Working through a minibinder for FliJ

An arginine stands out from a helix of FliJ, a flagellar export protein from Hyphomicrobiales, with a glutamate on one side and a greasy patch on the other. It belongs to a long helical site, faced here by an 80-residue minibinder. Every structure and outcome below is computed rather than measured.

Target sequence: MTSRTDRLRQLVELQKQLKAIHEIRHAGLVREAAAAREEADALMAQSAEQSPVASVFADLYTRRIGAALVRKDEKDRLAREEAGRIASETARANIVRRYYQEALLQEERIAAEREALETITRQVTEK

Starting binder: MSDERRAILRELISLGREAEDAEGDDERADEIDNRMLEIVREALRRARDGDKELDIEFLSDILFFIDADPEELAEWFGID

The two are predicted to dock like this:
């Protein structure tokens, strides 16, 4: 295996690690959006348990529910941005992996040609 | 561009140029490749730990261009 082929193999592995960072960030943002939605749902349930028509706390629940939904929407937006980065990194990793596979095939062709030439040389010198 | 990003890029570009000069010297080529990978692995570790200067987009570009040509890396980032 040539130095370049081994370097390409290691670059492919590093790109997998880079993609995993984006995947972890994306999963975290999805969890945070879900948590914000659960907060909003809990506040809506609490508001419904109060007398909604006569509740003196209606403005407070409305503001807290709105804040939770704004936070959910922000985390959803950030998660979509991370998903775009995952897709972009996947495309780049596929290209580098193709370079690695091409390098491996070229090494296999060179090694096979060298072995065939050594066989011919050995046959000639044994005469 | 920050001073730290520029220093990393200059070292990688210098190593890439040295690698072109090392054609046919397998031991020297291996040393250069190992140094390049060491730099990238440390940068990736720092990015994983939340470093704001060595962000993921910077590393994605480096990993994509580092095997091609040191001059393409330099041109992409506007070095030299």
């Amino acid at each position: 295996m040539t130095s370049r082929t081994d370097r390409l193999r290691q670059l492919v592995e590093l790109q997998k690690q880079l993609k995993a960072i984006h995947e972890i960030r994306h999963a975290g943002l999805v969890r945070e959006a879900a948590a914000a939605r659960e907060e909003a749902d809990a506040l809506m349930a609490q508001s419904a348990e109060q007398s909604p028509v006569a509740s003196v706390f209606a403005d407070l629940y409305t503001r807290r529910i709105g804040a939770a939904l704004v936070r959910k929407d922000e985390k959803d937006r950030l998660a979509r941005e991370e998903a775009g980065r995952i897709a972009s990194e996947t495309a780049r990793a596929n290209i580098v992996r193709r370079y690695y596979q091409e390098a491996l095939l070229q090494e296999e062709r060179i090694a096979a040609e060298r072995e065939a030439l050594e066989t011919i040389t050995r046959q000639v010198t044994e005469k | 561009m920050s001073d730290e990003r520029r220093a990393i890029l200059r070292e990688l570009i210098s190593l890439g140029r040295e690698a072109e000069d090392a054609e046919g010297d397998d031991e020297r080529a291996d040393e250069i490749d190992n140094r390049m990978l060491e730099i990238v692995r440390e940068a990736l570790r720092r990015a994983r730990d939340g470093d704001k200067e060595l962000d993921i987009e910077f590393l994605s570009d480096i990993l994509f261009f580092i095997d091609a040509d040191p001059e393409e890396l330099a041109e992409w980032f506007g070095i030299d």

That arginine is the target's R92. The binder meets the site mainly with helix 2, helix 3 and the loop that follows. Mutations are always in the binder, and each design is compared with the working design, the best so far, which begins as the starting binder.

Design 1 makes S60→Q and L63→T in helix 3. S60 hydrogen-bonds to the target's E89 and R92, and L63 rests against its L14 and Q15. Is the pair predicted to make the binder less effective?

Result: Yes, far less, and no reliable complex emerges. Glutamine may be too long for serine's place, and threonine offers less nonpolar surface than leucine. Either could be responsible.

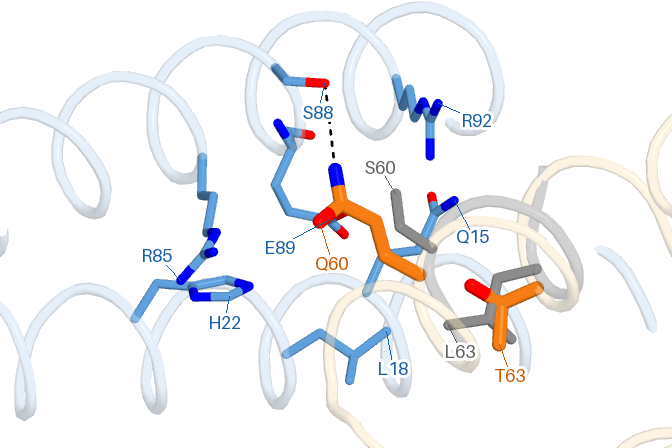
S60→Q and L63→T near target Q15, L18, E89 and R92, with old side chains gray, new ones orange and target residues blue. Each close-up shows one of several predicted models, with close polar atoms joined by dashes; the text goes by what most predictions agree on, which may be fewer bonds.

Design 2 makes I56→S and F64→E in helix 3. I56 touches the target's L18, I21 and H22, while F64 lies against its R92 and I95. Does the prediction make this a better binder than the working design?

Result: No, a poorer one. S56 hydrogen-bonds to target H22 but loses I21, and E64 forms a salt bridge with target R92 but loses I95. The new polar bonds apparently do not repay the lost nonpolar contact.

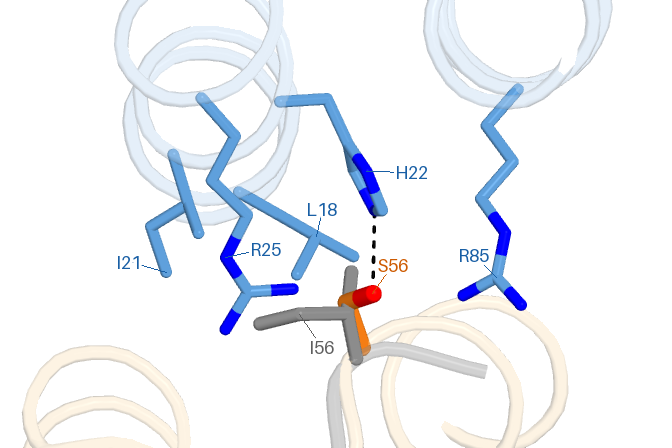
I56→S among target L18, I21 and H22.

Design 3 makes R41→V in helix 2 and D67→Q in the loop. R41 hydrogen-bonds to the target's Q10 and touches L14; D67 forms salt bridges with its R4 and R7 and touches L8. Would predicted binding be worse or better?

Result: Much worse, with no trustworthy placement on the target. Valine cannot make arginine's hydrogen bond, and glutamine has no charge to offer the target's arginines, so both losses may matter.

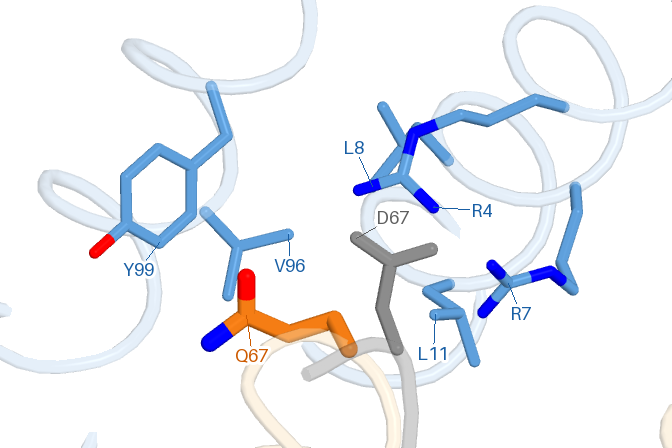
D67→Q beside target R4, R7 and L8.

Design 4 makes D61→V and F65→M in helix 3. D61 forms a salt bridge with the target's R92, which F65 only grazes. In which direction does the pair push predicted binding?

Result: Sharply downward, and the complex becomes uncertain. Valine cannot keep the salt bridge, though replacing F65 might also disturb the binder's own fold.

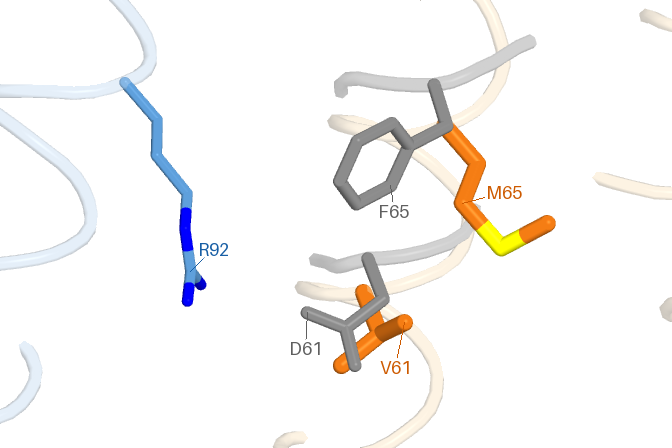
D61→V and F65→M beside target R92.

Design 5 makes R41→N and L44→Q in helix 2. R41 meets the target's Q10 and L14, and L44 touches its Q17. Is the binder expected to become less effective?

Result: Yes, by a wide margin, with no dependable binding arrangement. Asparagine probably lacks arginine's reach, and glutamine makes a greasy position polar. Both replacements of R41 fare badly, though each has a companion mutation.

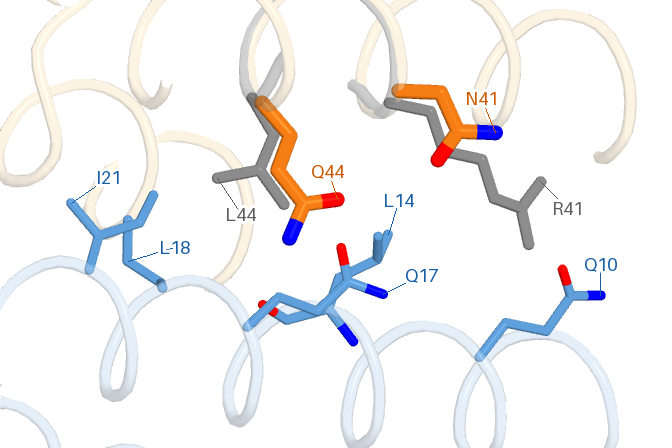
L44→Q and R41→N overlaid on the working design's pose, near target Q10, L14 and Q17.

Design 6 combines L37→Y in helix 2 with F64→E. L37 touches the target's Q10, and F64 its R92 and I95. Is this version predicted to beat the working design?

Result: No, it is poorer. Y37 spreads across target R7, Q10, L11 and L14, while E64 again trades I95 for a salt bridge with R92. The binder's D61 loses its own bridge to that arginine, and smaller contacts come and go. The neighboring acids may be competing for one partner.

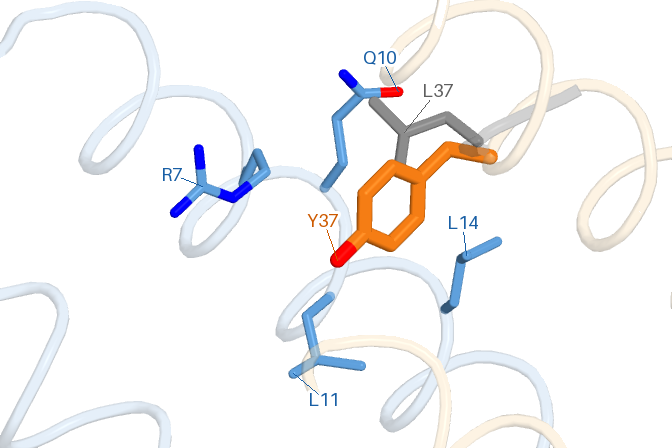
L37→Y against target R7, Q10, L11 and L14.

Design 7 makes A19→E in helix 1 and E57→D in helix 3. A19 has no consistent contact with the target, and E57 forms a salt bridge with its R85. Would the modelled binding get worse or better?

Result: Better. E19 forms a new salt bridge with target R7, and D57 keeps the bridge to R85 while also nestling against it. The binder's L59 and L63 now reach target L18, and F64 reaches V96. An added charge pair and a closer seating of helix 3 could both contribute. This becomes the working design.

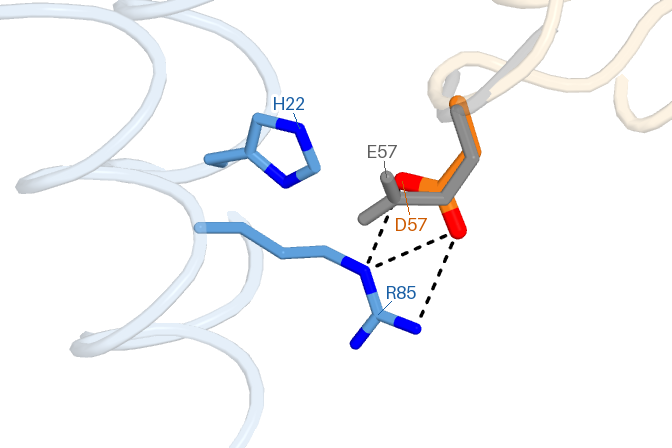
E57→D near target H22 and R85.

Design 8 makes D57→Q and S60→Q. D57 pairs with the target's R85, and S60 hydrogen-bonds to its E89 and R92. Which way does predicted binding move?

Result: Steeply downward, without a credible complex. Removing the charge at 57 and lengthening the side chain at 60 may undo neighboring polar anchors together.

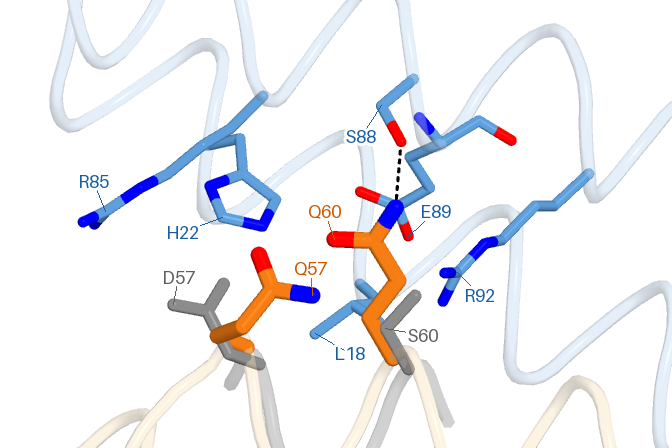
S60→Q and D57→Q near target R85, E89 and R92.

Design 9 makes S60→N and F64→I. S60 bonds to the target's E89 and R92, and F64 covers its R92, I95 and V96. Do these render the binder less effective in the prediction?

Result: Yes, far less, and its position on the target is unresolved. Asparagine may not reproduce the geometry of serine's hydroxyl, and isoleucine, though greasy, lacks a broad, flat ring.

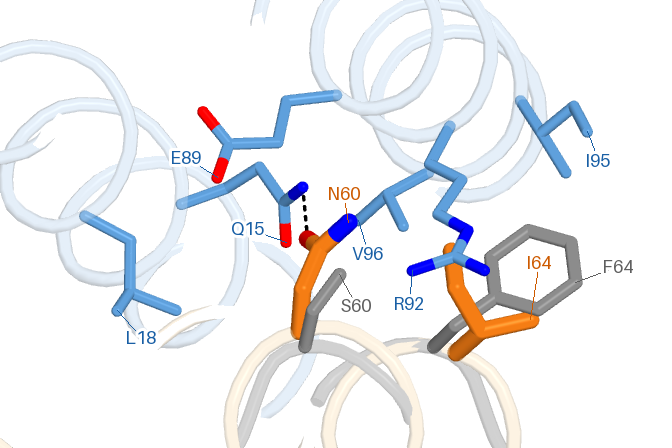
S60→N and F64→I near target E89, R92, I95 and V96.

Design 10 makes I56→H and D67→E. I56 touches the target's L18, I21 and H22, while D67 pairs with its R4 and R7 and touches L8. Is this a better predicted binder?

Result: No, the two are about on par. H56 loses target I21 but touches R85 and hydrogen-bonds to H22. E67 keeps its salt bridges and adds contact with target L11. Preserving bulk at 56 and charge at 67 may be enough to break even. The working design stays.

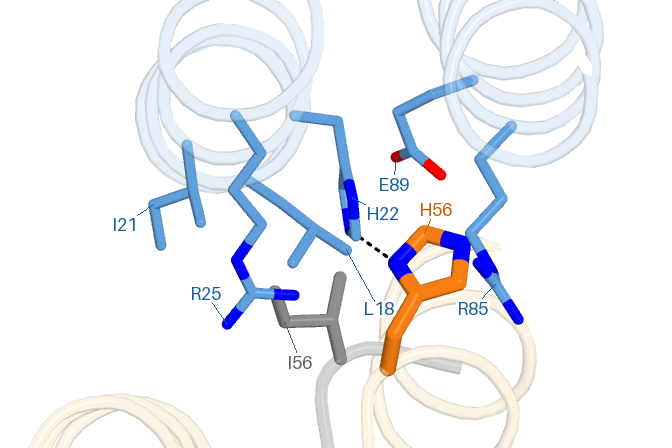
I56→H among target L18, I21, H22 and R85.

Design 11 combines A29→V in helix 2 with D67→E. A29 only brushes the target's S3, and D67 meets its R4, R7 and L8. Would that be worse or better for predicted binding?

Result: Worse. Both positions keep their contacts, yet the binder's L59 and L63 lose target L18, and F64 loses V96. Helix 3 seems to sit less snugly, but the local contacts do not explain why.

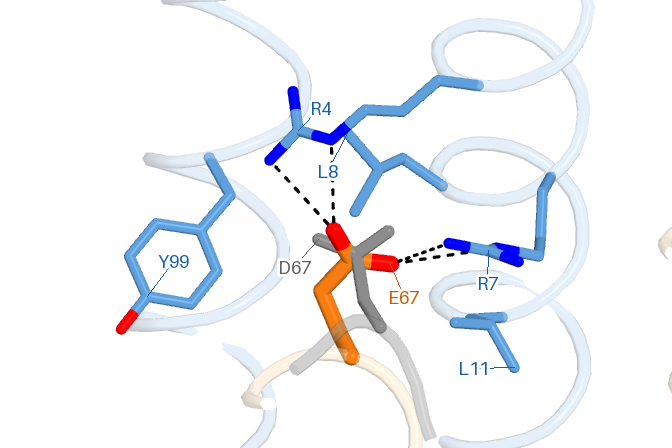
D67→E beside target R4, R7, L8 and L11.

Design 12 makes L37→F and D57→S. L37 lies near the target's Q10, and D57 pairs with its R85. In which direction is binding expected to go?

Result: Downward. F37 covers target R7, Q10, L11 and L14, but S57 has no lasting contact. Despite some gains elsewhere, the binder's D33 loses its hydrogen bond to target S3, and R48 its bond to Q17. The missing salt bridge is a plausible cost, and the ring may also shift helix 2.

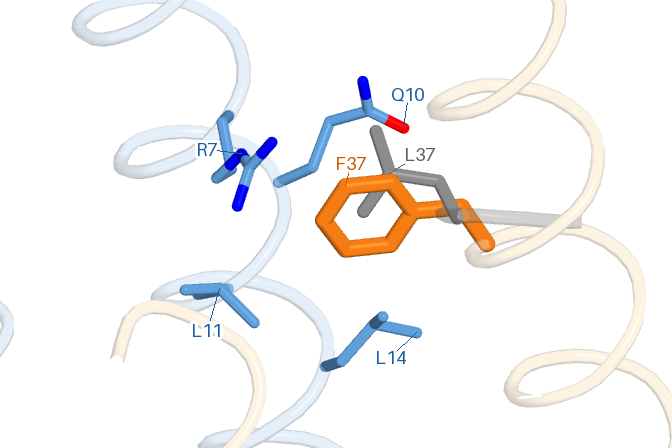
L37→F against target R7, Q10, L11 and L14.

Design 13 makes L37→H and S60→G. L37 lies by the target's Q10, and S60 hydrogen-bonds to its E89 and R92. Does the modelled binder become less effective?

Result: Yes, much less, and no convincing complex forms. Glycine has no hydroxyl and tends to loosen helices, while histidine brings polarity near the target's leucines. Since larger and smaller replacements of S60 all accompany large drops, serine's particular fit probably matters.

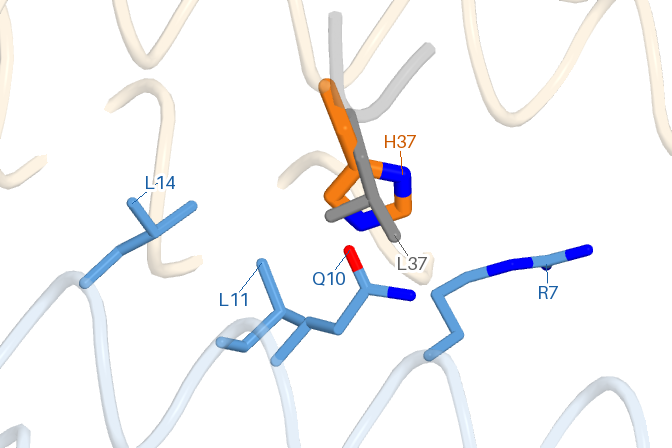
L37→H near target R7, Q10, L11 and L14.

Design 14 makes D30→A in helix 2 and L59→V in helix 3. D30 by now only skims the target's S3, and L59 touches its L18. Is this version expected to be the better binder?

Result: Yes, it is. A30 still only skims target S3, V59 makes no regular contact, and the binder's D33 settles against S3. These contacts do not explain the gain, although alanine generally suits a helix better than aspartate does. Both mutations join the working design.

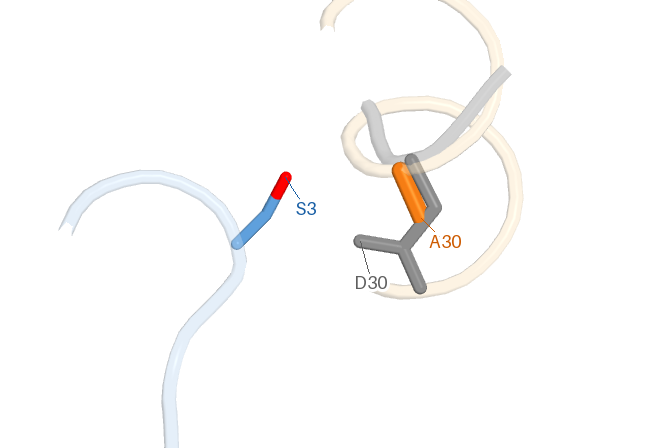
D30→A beside target S3.

Design 15 makes A29→T and L37→V. A29 now has a backbone hydrogen bond with the target's S3, and L37 touches its R7, Q10 and L11. Would predicted binding be worse or better?

Result: Neither, it is about the same. T29 hardly meets target S3, and V37 keeps R7 and Q10 but loses L11. The binder's L63 picks up L11, V40 reaches target L14 and D33 bonds to the backbone of target R4, which may compensate. Neither mutation is kept.

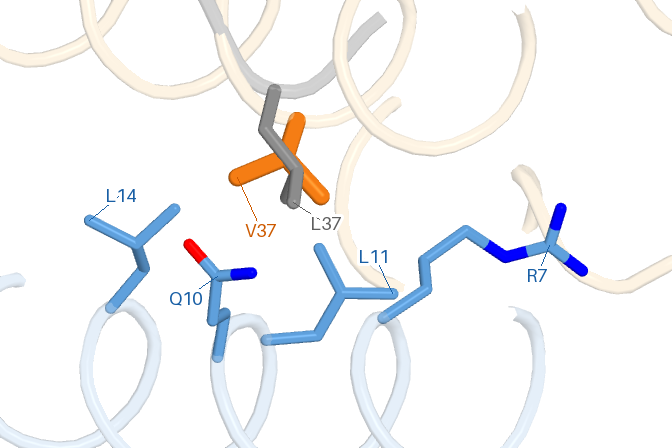
L37→V near target R7, Q10 and L11.

Design 16 makes A29→G and, in helix 3, I66→V. A29 has its backbone bond with the target's S3, and I66 rests on its L11. Where does this push computed binding?

Result: Nowhere, it stays roughly level. G29 only brushes target S3, V66 still touches L11, and the binder's D33 again bonds to the backbone of target R4. A slightly smaller greasy residue seems adequate at 66. The working design is unchanged.

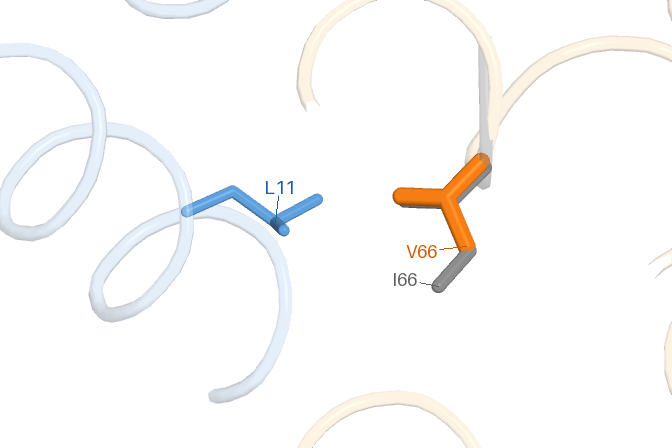
I66→V against target L11.

Design 17 makes D33→N in helix 2 and I56→L. D33 hydrogen-bonds to the target's S3 and forms a salt bridge with R7; I56 touches its L18, I21 and H22. Is the binder predicted to be less effective?

Result: No, more effective. N33 lies against target S3 and R7 without either bond, L56 keeps isoleucine's partners, and the binder's L44 loses target Q17. The contacts give no clear reason. Leucine may fit more comfortably, and the binder's E19 and D67 may already satisfy R7. This becomes the working design.

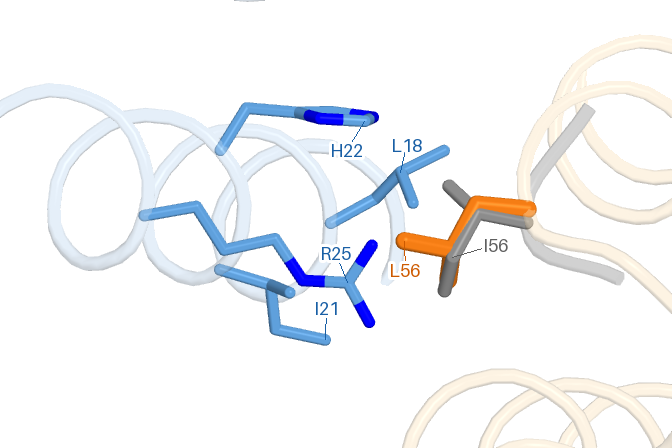
I56→L among target L18, I21 and H22.

Design 18 makes L63→V and F64→N. L63 touches the target's L14 and Q15, and F64 its R92, I95 and V96. Does the prediction put this version ahead?

Result: No, it is a poorer binder. V63 adds target L11 and L18, but N64 keeps only R92, and the binder's L56 loses L18. As with glutamate, a polar residue at 64 leaves the greasy patch uncovered, a likely cost.

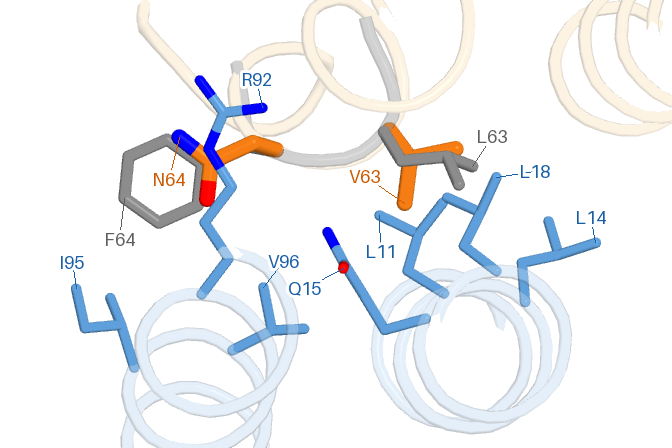
L63→V and F64→N near target L14, Q15, R92, I95 and V96.

The best overall is design 17, carrying A19→E, D30→A, D33→N, I56→L, E57→D and L59→V. It is predicted to bind far better than the starting binder, with a confidently modelled interface.

Final binder: MSDERRAILRELISLGREEEDAEGDDERAAEINNRMLEIVREALRRARDGDKELDLDFVSDILFFIDADPEELAEWFGID

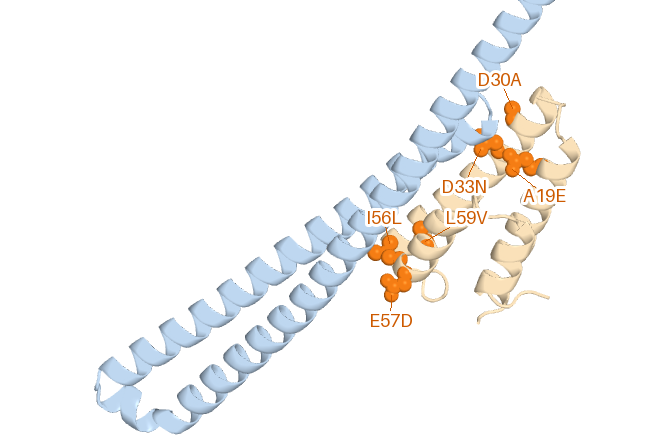
The whole final complex, with the target pale blue, the binder pale orange and side chains that differ from the start as orange spheres.

Because the mutations come in pairs, the lessons about single positions are inferences. The predictions favor a binder whose helix 3 surrounds the target's R92: serine at 60 bonding to it and E89, an acid at 61 pairing with it, and phenylalanine at 64 covering it along with I95 and V96. They also favor acids at binder position 57 for target R85, at 67 for R4 and R7, and at 19 for R7.

Between these charged ends, the predictions favor greasy binder side chains: leucine at 56 against target L18, I21 and H22, leucine at 63 against L14 and Q15, and isoleucine or valine at 66 against L11. On helix 2 they favor a modest aliphatic residue at 37 and the long arginine at 41 that reaches target Q10. They argue against replacing S60 or R41, making 64 polar, putting a ring at 37 or neutralizing 57, 61 or 67, whereas the acids at 30 and 33 appear dispensable.